# An antibody Fv against Buchnera TusC, change by change

Let us begin with a phenylalanine. It sat on a helix of our target, the protein TusC from Buchnera aphidicola, where both chains of the starting antibody Fv reached its ring. Every structure we will discuss was modelled, and each effect on binding came from a calculation on the interface, with no experiment behind it.

The target sequence: MNKIAFVFSHSPHGTSFGREGLDAIFGVSSILKKISLFFIGDGVLQLIKSYRSERILARNYTSAFSILSFYNIKNFYCCKSSLLERGLNFNTNFILNVNVLDSCVLRLKLVSYDAIINF

The starting Fv: VH: EVQLLESGGGLVQPGGSLRLTCATSGFTDEFDLYSWVRQAPGKGLEWVSSYLEYIGKTYYADSVKGRFTISRDNSKSTLSLHMNSLRAEDSALYFCAKLTLPPSPDGEGLSWGQGTLVTVSS VL: DIQMTQSPSTLSASVGDRVTITCRASQSVSYYLAWYQQKPGKAPKLLIYTADDLGSGVPSRFSGSGSGTEFTLTISSLQPDDFATYYCQHYLQAPLTFGQGTKVEIK

Folding the sequences together gives this model.
């Protein structure tokens, strides 16, 4: 198993799925040839920088994305329609250098992976 | 708060060797990034080398690659920089620094030592 | 390698002035940029991390902004303690390069 896609589809608020996905990536980062992160649905909200002054902070794990490049993980993709549905545009400065793709292109890219793990 | 204390600086001839040591007492984190940063007299800050705790990976500036070796001994709470083939342009105040990734809001993950002076002169 | 370019190199200002220092990266560093203050003979002190988050104990007159390739440090009302040299540094990936520094001097 050489290429794994990690799909983030939940908001960073009110669930722990995003953190669990990030922890899984760190746990396997040394043994896989290719790791890619895909942000769809509410998962696109994980790309927005959170401020420490937010009222109810479940540990702000999104800043931990800062270490992904030290783990040689640089393949980040984001669903265009998911951004638009949430009032975000393609010029939004995200916490990762993501490639914004149409949903059909994103689906075709996912097919090329050996496994897809959803969070 | 984490305390970083450098030692081992001194006067050395070109082509010589020196070992810098940084005592890294205090709390440690698996995502700690330890660094050596230097500053030549009257000049700016220059990153030299880093050690990423979690995977033990080392990183070097091109100007020192092949001549300097960073190492970490967590059991003795020390970070070392072994400097070989020293040149005049390596003369600087050398700081030990720790960055916990991600940085914490209280600044605990971004600590600096006071520095140790290295002078390379004939 | 990502190069960091600060401007201006030197800035003369009076107490009470609004001071702005810029830092440009040769390629995107997202939000992974820190600002430091350094006084002669001292270790650098963290001011701002993650582009716009204030370090612990840092006066609120300091603020940071920007993302990607262009970043700004602002001192809203310069105080006597603020005459120092300021550096930006990215920490997206190795090498963790610094800007060349900006010296803020008394006018």
């Amino acid at each position: 198993m050489n290429k794994i896609a990690f799909v983030f589809s939940h908001s960073p608020h009110g669930t722990s799925f995003g953190r669990e996905g990030l922890d899984a990536i760190f746990g396997v980062s040394s043994i896989l040839k290719k790791i890619s992160l895909f942000f769809i649905g509410d998962g696109v909200l994980q790309l927005i920088k959170s401020y420490r002054s937010e009222r109810i902070l479940a540990r702000n794990y999104t800043s931990a994305f800062s270490i992904l490049s030290f783990y040689n993980i640089k393949n980040f993709y984001c669903c265009k329609s998911s951004l638009l549905e949430r009032g975000l545009n393609f010029n939004t400065n995200f916490i990762l250098n993501v490639n914004v793709l149409d949903s059909c292109v994103l689906r075709l890219k996912l097919v090329s992976y050996d496994a897809i793990i959803n969070f | 708060e984490v305390q970083l204390l450098e030692s081992g600086g001194g006067l050395v001839q070109p082509g010589g060797s020196l070992r810098l040591t940084c005592a890294t007492s205090g709390f440690t984190d698996e995502f700690d990034l330890y660094s050596w940063v230097r500053q030549a007299p009257g000049k700016g800050l220059e990153w030299v080398s880093s050690y990423l705790e979690y995977i033990g990976k080392t990183y070097y500036a091109d100007s020192v690659k092949g001549r300097f070796t960073i190492s970490r001994d967590n059991s003795k709470s020390t970070l070392s920089l072994h400097m070989n083939s020293l040149r005049a342009e390596d003369s600087a105040l050398y700081f030990c620094a720790k960055l916990t990734l991600p940085p914490s809001p209280d600044g605990e993950g971004l600590s600096w030592g006071q520095g140790t002076l290295v002078t390379v002169s004939s | 390698d990502i190069q960091m370019t600060q401007s201006p190199s030197t800035l003369s200002a009076s107490v009470g002035d609004r001071v702005t220092i810029t830092c440009r990266a040769s390629q995107s560093v997202s939000y992974y940029l820190a600002w430091y203050q350094q006084k002669p003979g001292k270790a650098p002190k963290l001011l701002i991390y993650t582009a716009d988050d204030l370090g612990s104990g840092v006066p609120s007159r300091f603020s940071g902004s920007g993302s990607g390739t262009e970043f700004t440090l602002t001192i809203s009302s310069l105080q006597p303690d603020d005459f120092a040299t300021y550096y930006c540094q990215h920490y997206l990936q190795a090498p963790l390069t610094f800007g060349q520094g900006t010296k803020v001097e008394i006018k």

Numbering runs sequentially along each chain, and that phenylalanine was the target's Phe70. Each variant was compared with the working design, the best found up to then.

## Heavy-chain L33F and light-chain L92F

Heavy-chain Leu33, in CDR-H1, rested on the target's Phe70, while light-chain Leu92, in CDR-L3, grazed Ser66, Ser69 and Phe70. Both became phenylalanine. The computed call: worse.

No reliable pose emerged. The rings may have crowded Phe70, though this variant could not tell us which mattered.

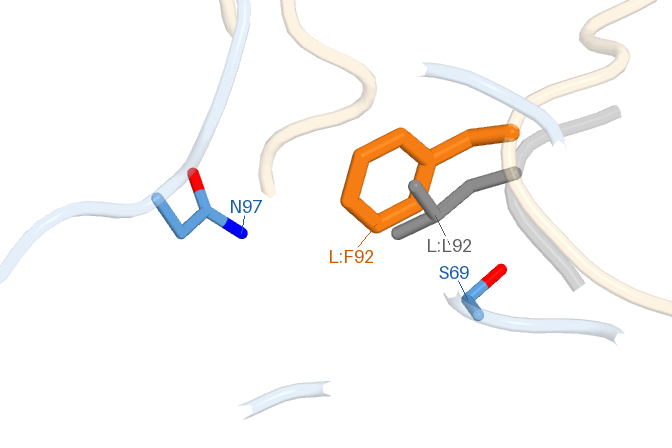
Light-chain L92F near the target's Ser69 and Asn97, with the old side chain gray, the new one orange and target residues blue. These views use one predicted model apiece and draw its polar contacts as dashes; the text goes by what most predictions agree on, which may be fewer bonds.

## Light-chain Y32L

Light-chain Tyr32, in CDR-L1, lay against the target's Ser66 and hydrogen-bonded to the Ile95 backbone. Predicted binding after Y32L was worse than that of the working design.

The model could not place the binder with confidence. Leucine offers neither a ring nor a polar group, but without a pose the cause stayed open.

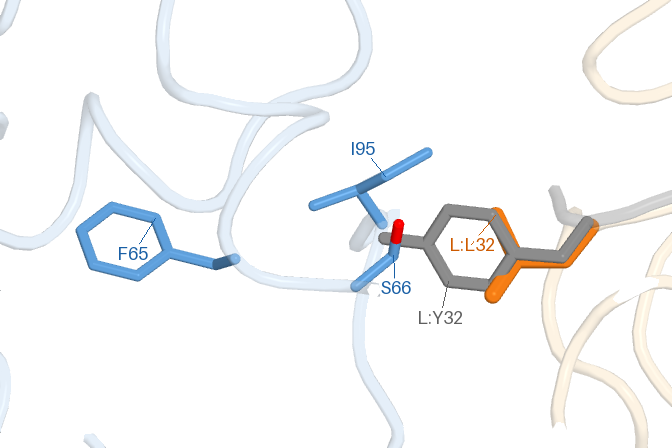
Light-chain Y32L beside the target's Phe65, Ser66 and Ile95.

## Light-chain L96K

Light-chain Leu96, in CDR-L3, also leaned on the target's Phe70. When introduced into this binder, L96K was predicted to impair binding.

Again the pose was uncertain. Burying a charge in a greasy contact is costly, which plausibly counted against lysine.

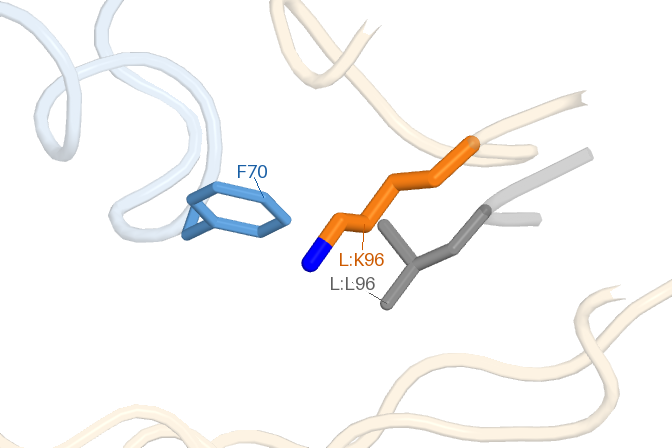
Light-chain L96K beside the target's Phe70.

## Light-chain Q93D

Light-chain Gln93, in CDR-L3, touched the target's Ser69. For Q93D, the computed call was far better, and this became the working design.

Aspartate kept that contact and added a salt bridge to the target's Lys74. Meanwhile, heavy-chain Leu52 gained packing on Phe70, and the heavy-chain Tyr54 backbone hydrogen-bonded to Tyr71. Pairing the charges probably helped settle the wider interface.

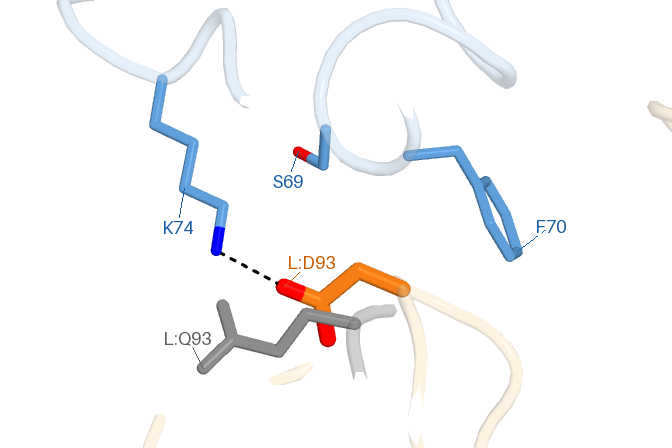
Light-chain Q93D with the target's Ser69, Phe70 and Lys74.

## Heavy-chain L52I

Heavy-chain Leu52, in CDR-H2, now lay against the target's Phe70 and Tyr71. Modelled binding after L52I was far worse than that of the working design.

Isoleucine kept Phe70 but lost Tyr71, and heavy-chain Tyr54 lost its backbone bond to that tyrosine too. Light-chain contacts also rearranged. Isoleucine branches closer to the backbone than leucine, so shape was the likely problem.

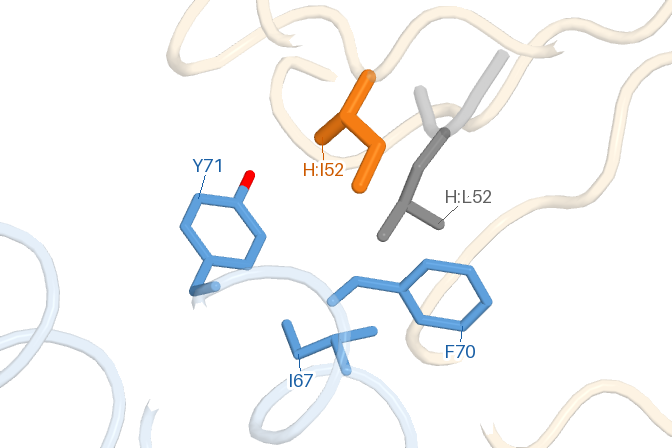
Heavy-chain L52I with the target's Ile67, Phe70 and Tyr71.

## Heavy-chain L33Y

We return to heavy-chain Leu33, on the target's Phe70. Introducing L33Y was predicted to impair binding severely.

No trustworthy pose was found. Tyrosine was probably too bulky for a space that leucine had filled.

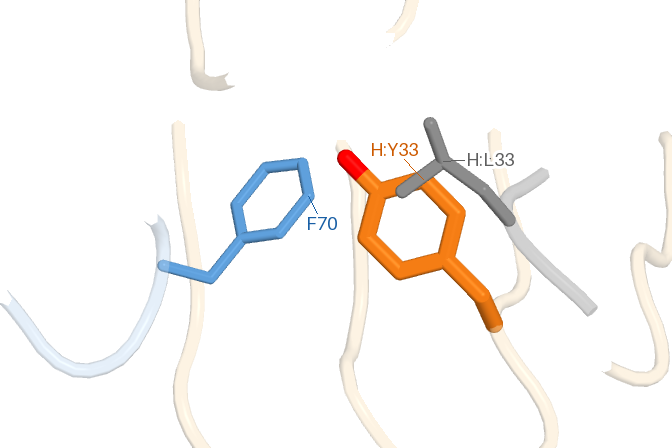
Heavy-chain L33Y beside the target's Phe70.

## Heavy-chain P102S and light-chain T50E

Heavy-chain Pro102, in CDR-H3, touched the target's Ser63, and light-chain Thr50, in CDR-L2, touched Lys49. The computed call for P102S with T50E: no real difference, so neither was kept.

The serine made no lasting contact, and the glutamate lay against Lys49 without forming a salt bridge. Both changes may have been minor, or their effects may have cancelled.

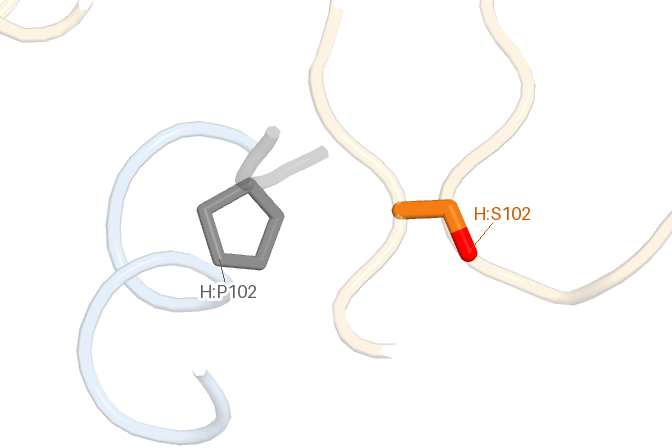
Heavy-chain P102S, with the old binder laid onto the new pose and no target residue close enough to draw.

## Heavy-chain L33F

Here phenylalanine alone replaced heavy-chain Leu33, the neighbor of the target's Phe70. Predicted binding after L33F was far worse than that of the working design.

As with tyrosine, no dependable pose appeared. The hydroxyl therefore seemed beside the point, leaving the large ring as the likely obstacle.

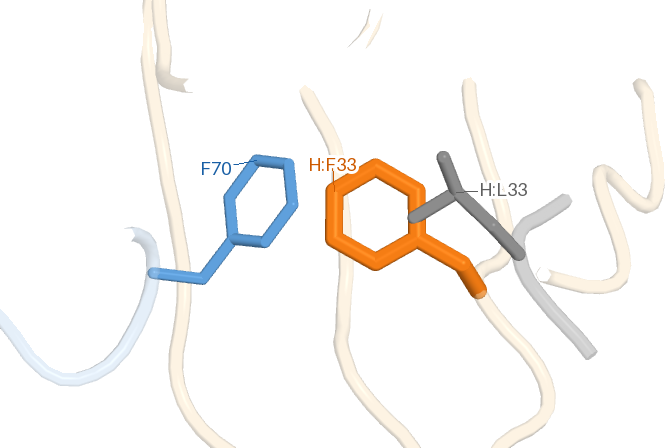
Heavy-chain L33F beside the target's Phe70.

## Heavy-chain L33V and light-chain D93G

Heavy-chain Leu33 rested on the target's Phe70, and light-chain Asp93 touched Ser69 and paired with Lys74. Introduced together, L33V and D93G were predicted to impair binding.

Valine still reached Phe70, but glycine only brushed Ser69 and Phe70, and the salt bridge was gone. Heavy-chain Glu30 also came near the target's like-charged Asp23. The missing bridge was a plausible cause, though valine could have contributed.

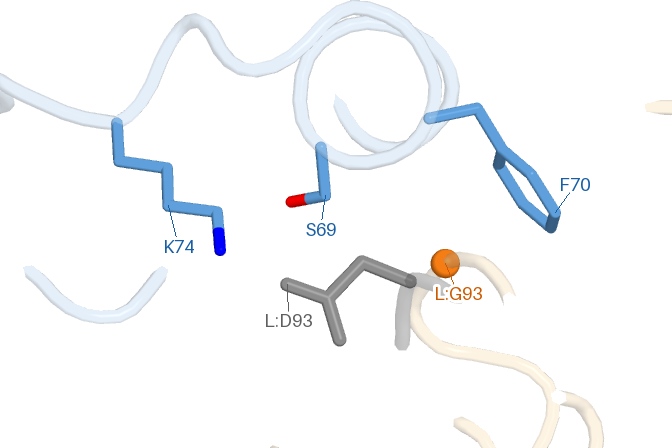
Light-chain D93G with the target's Ser69, Phe70 and Lys74.

## Heavy-chain I55L and light-chain S30A

Heavy-chain Ile55, in CDR-H2, now touched the target's Phe26, and light-chain Ser30, in CDR-L1, hydrogen-bonded to the Phe94 backbone. The computed call for I55L with S30A: better. Both entered the working design.

The new leucine reached Tyr71 as well as Phe26, and heavy-chain Leu52 gained the target's Ile67. Alanine gave up the hydrogen bond and merely skimmed Phe94, Ile95 and Asn97. Fuller hydrophobic packing may have outweighed that loss, but neither change was tried alone.

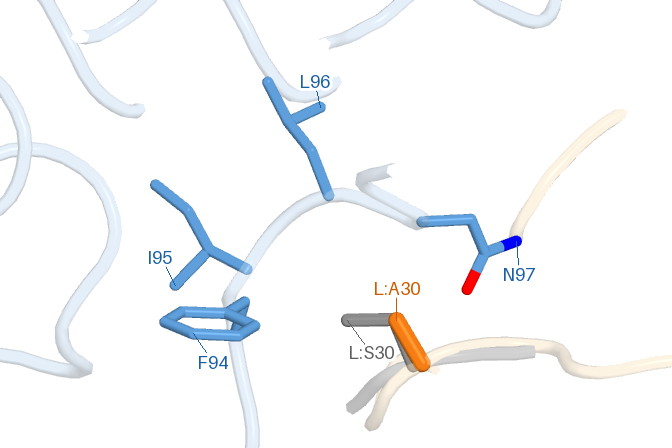
Light-chain S30A with the target's Phe94, Ile95, Leu96 and Asn97.

## Heavy-chain Y54K and light-chain Y32E

Heavy-chain Tyr54, in CDR-H2, spread across the target's Leu22, Phe26, Ile67 and Tyr71, with hydrogen bonds to Asp23 and Tyr71. Light-chain Tyr32 lay on Ser66 and Ile95 and bonded to the latter's backbone. Predicted binding after Y54K and Y32E was on par with that of the working design, which stayed as it was.

Lysine retained only packing on Tyr71, and glutamate only Ser66. Other contacts came and went, but they did not explain why such losses cost so little.

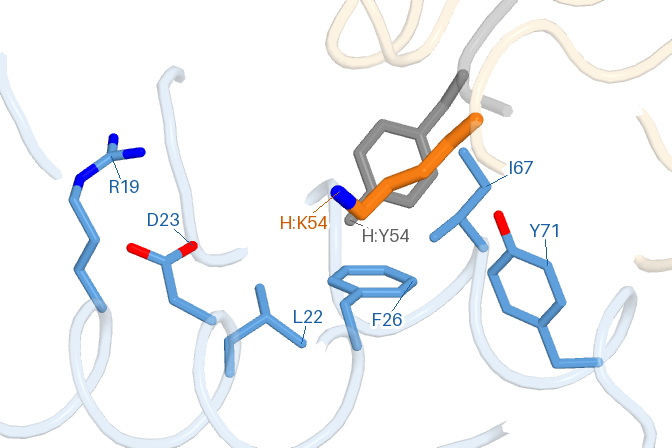
Heavy-chain Y54K with the target's Arg19, Leu22, Asp23, Phe26, Ile67 and Tyr71.

## Heavy-chain L33P and light-chain D93N

Once more, heavy-chain Leu33 sat on the target's Phe70, and light-chain Asp93 engaged Ser69 and Lys74. Introducing L33P with D93N was predicted to impair binding severely.

The pose shifted. Proline still met Phe70, but asparagine hardly reached Ser69 and made no salt bridge, and heavy-chain Phe31 and Leu52 left the target's Ile67. The lost charge, a backbone strained by proline, or both could have been responsible.

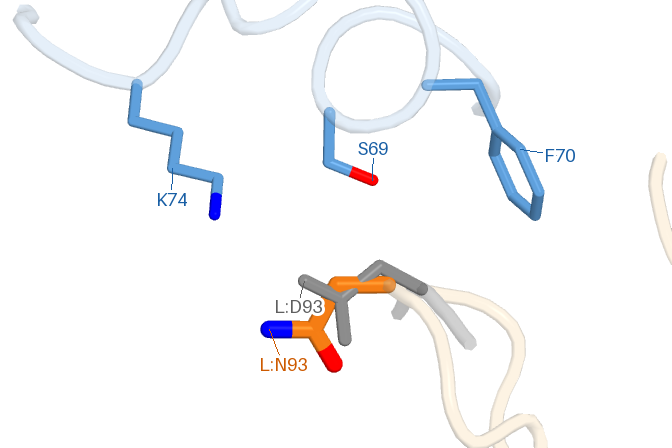
Light-chain D93N with the target's Ser69, Phe70 and Lys74.

## Heavy-chain L101V and light-chain Y32H

Heavy-chain Leu101, in CDR-H3, covered the target's Ile67 and Phe70, and its backbone hydrogen-bonded to Ser63. Light-chain Tyr32 held Ser66 and Ile95. The computed call for L101V with Y32H: about the same, so neither was carried forward.

Valine kept the hydrophobic contacts and added Ser66, but lost the hydrogen bond. Histidine kept the bond to the Ile95 backbone while losing the packing. Like glutamate, histidine is polar, so light-chain position 32 may prefer polarity. However, both were tried with partner changes, in a later design than leucine was.

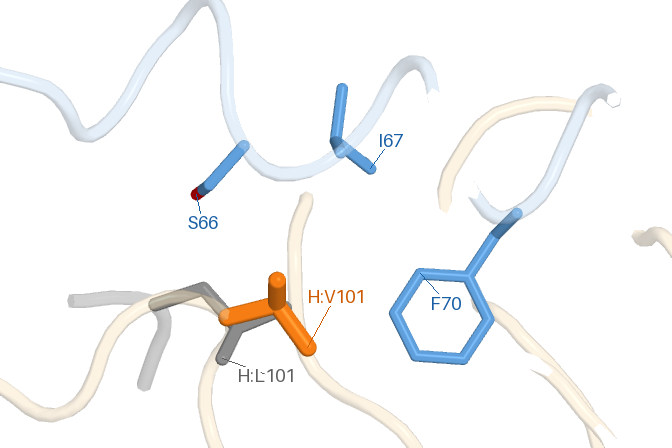
Heavy-chain L101V with the target's Ser66, Ile67 and Phe70.

## Heavy-chain E30D and light-chain Y31I

Heavy-chain Glu30, in CDR-H1, formed a salt bridge with the target's Arg19, and light-chain Tyr31, in CDR-L1, lay against Lys49, Phe94 and Ile95. Predicted binding after E30D and Y31I was better than that of the working design, and both were kept.

Aspartate preserved the bridge, while isoleucine kept Lys49 and Ile95 but let go of Phe94. Smaller side chains may have fitted more easily, though the contacts did not explain the gain or show which change supplied it.

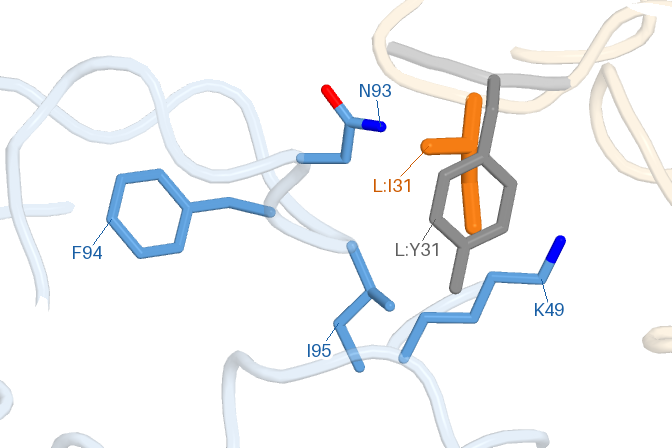
Light-chain Y31I with the target's Lys49, Asn93, Phe94 and Ile95.

## What the target asks of a binder

That variant was the best overall, carrying heavy-chain E30D and I55L with light-chain S30A, Y31I and Q93D. Its modelled interface was confident, and its predicted binding was far better than at the start.

The final Fv: VH: EVQLLESGGGLVQPGGSLRLTCATSGFTDDFDLYSWVRQAPGKGLEWVSSYLEYLGKTYYADSVKGRFTISRDNSKSTLSLHMNSLRAEDSALYFCAKLTLPPSPDGEGLSWGQGTLVTVSS VL: DIQMTQSPSTLSASVGDRVTITCRASQSVAIYLAWYQQKPGKAPKLLIYTADDLGSGVPSRFSGSGSGTEFTLTISSLQPDDFATYYCQHYLDAPLTFGQGTKVEIK

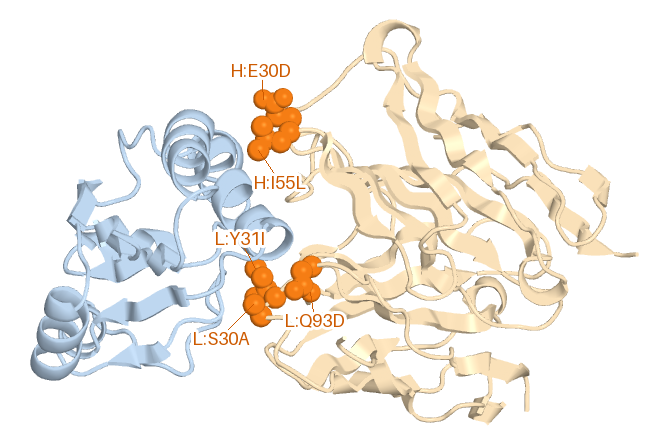
The whole final complex, with the target pale blue, the binder pale orange and side chains that differ from the start as orange spheres.

So what did the predictions favor? At the center, they favored aliphatic side chains around the target's Ile67, Phe70 and Tyr71: leucines at heavy-chain 33, 52 and 55 and light-chain 96, and leucine or perhaps valine at heavy-chain 101. They disfavored aromatic rings at heavy-chain 33, isoleucine at heavy-chain 52 and lysine at light-chain 96.

Around that center, they favored acids facing the target's basic residues. Light-chain Asp93 opposite Lys74 was the clearest case, and both variants that removed it fared worse, although each also altered heavy-chain 33. Heavy-chain Asp30 paired with Arg19, and light-chain Asp52 and Asp53 with Lys49, though those last positions were never varied.

Beside the target's Ile95, the predictions accepted smaller residues at light-chain 30 and 31, and tyrosine or another polar residue at 32, where leucine fared worse. Heavy-chain Tyr54 touched a broad surface yet appeared replaceable. Above all, the predictions favored a close leucine fit around Phe70, with an acid placed to meet Lys74.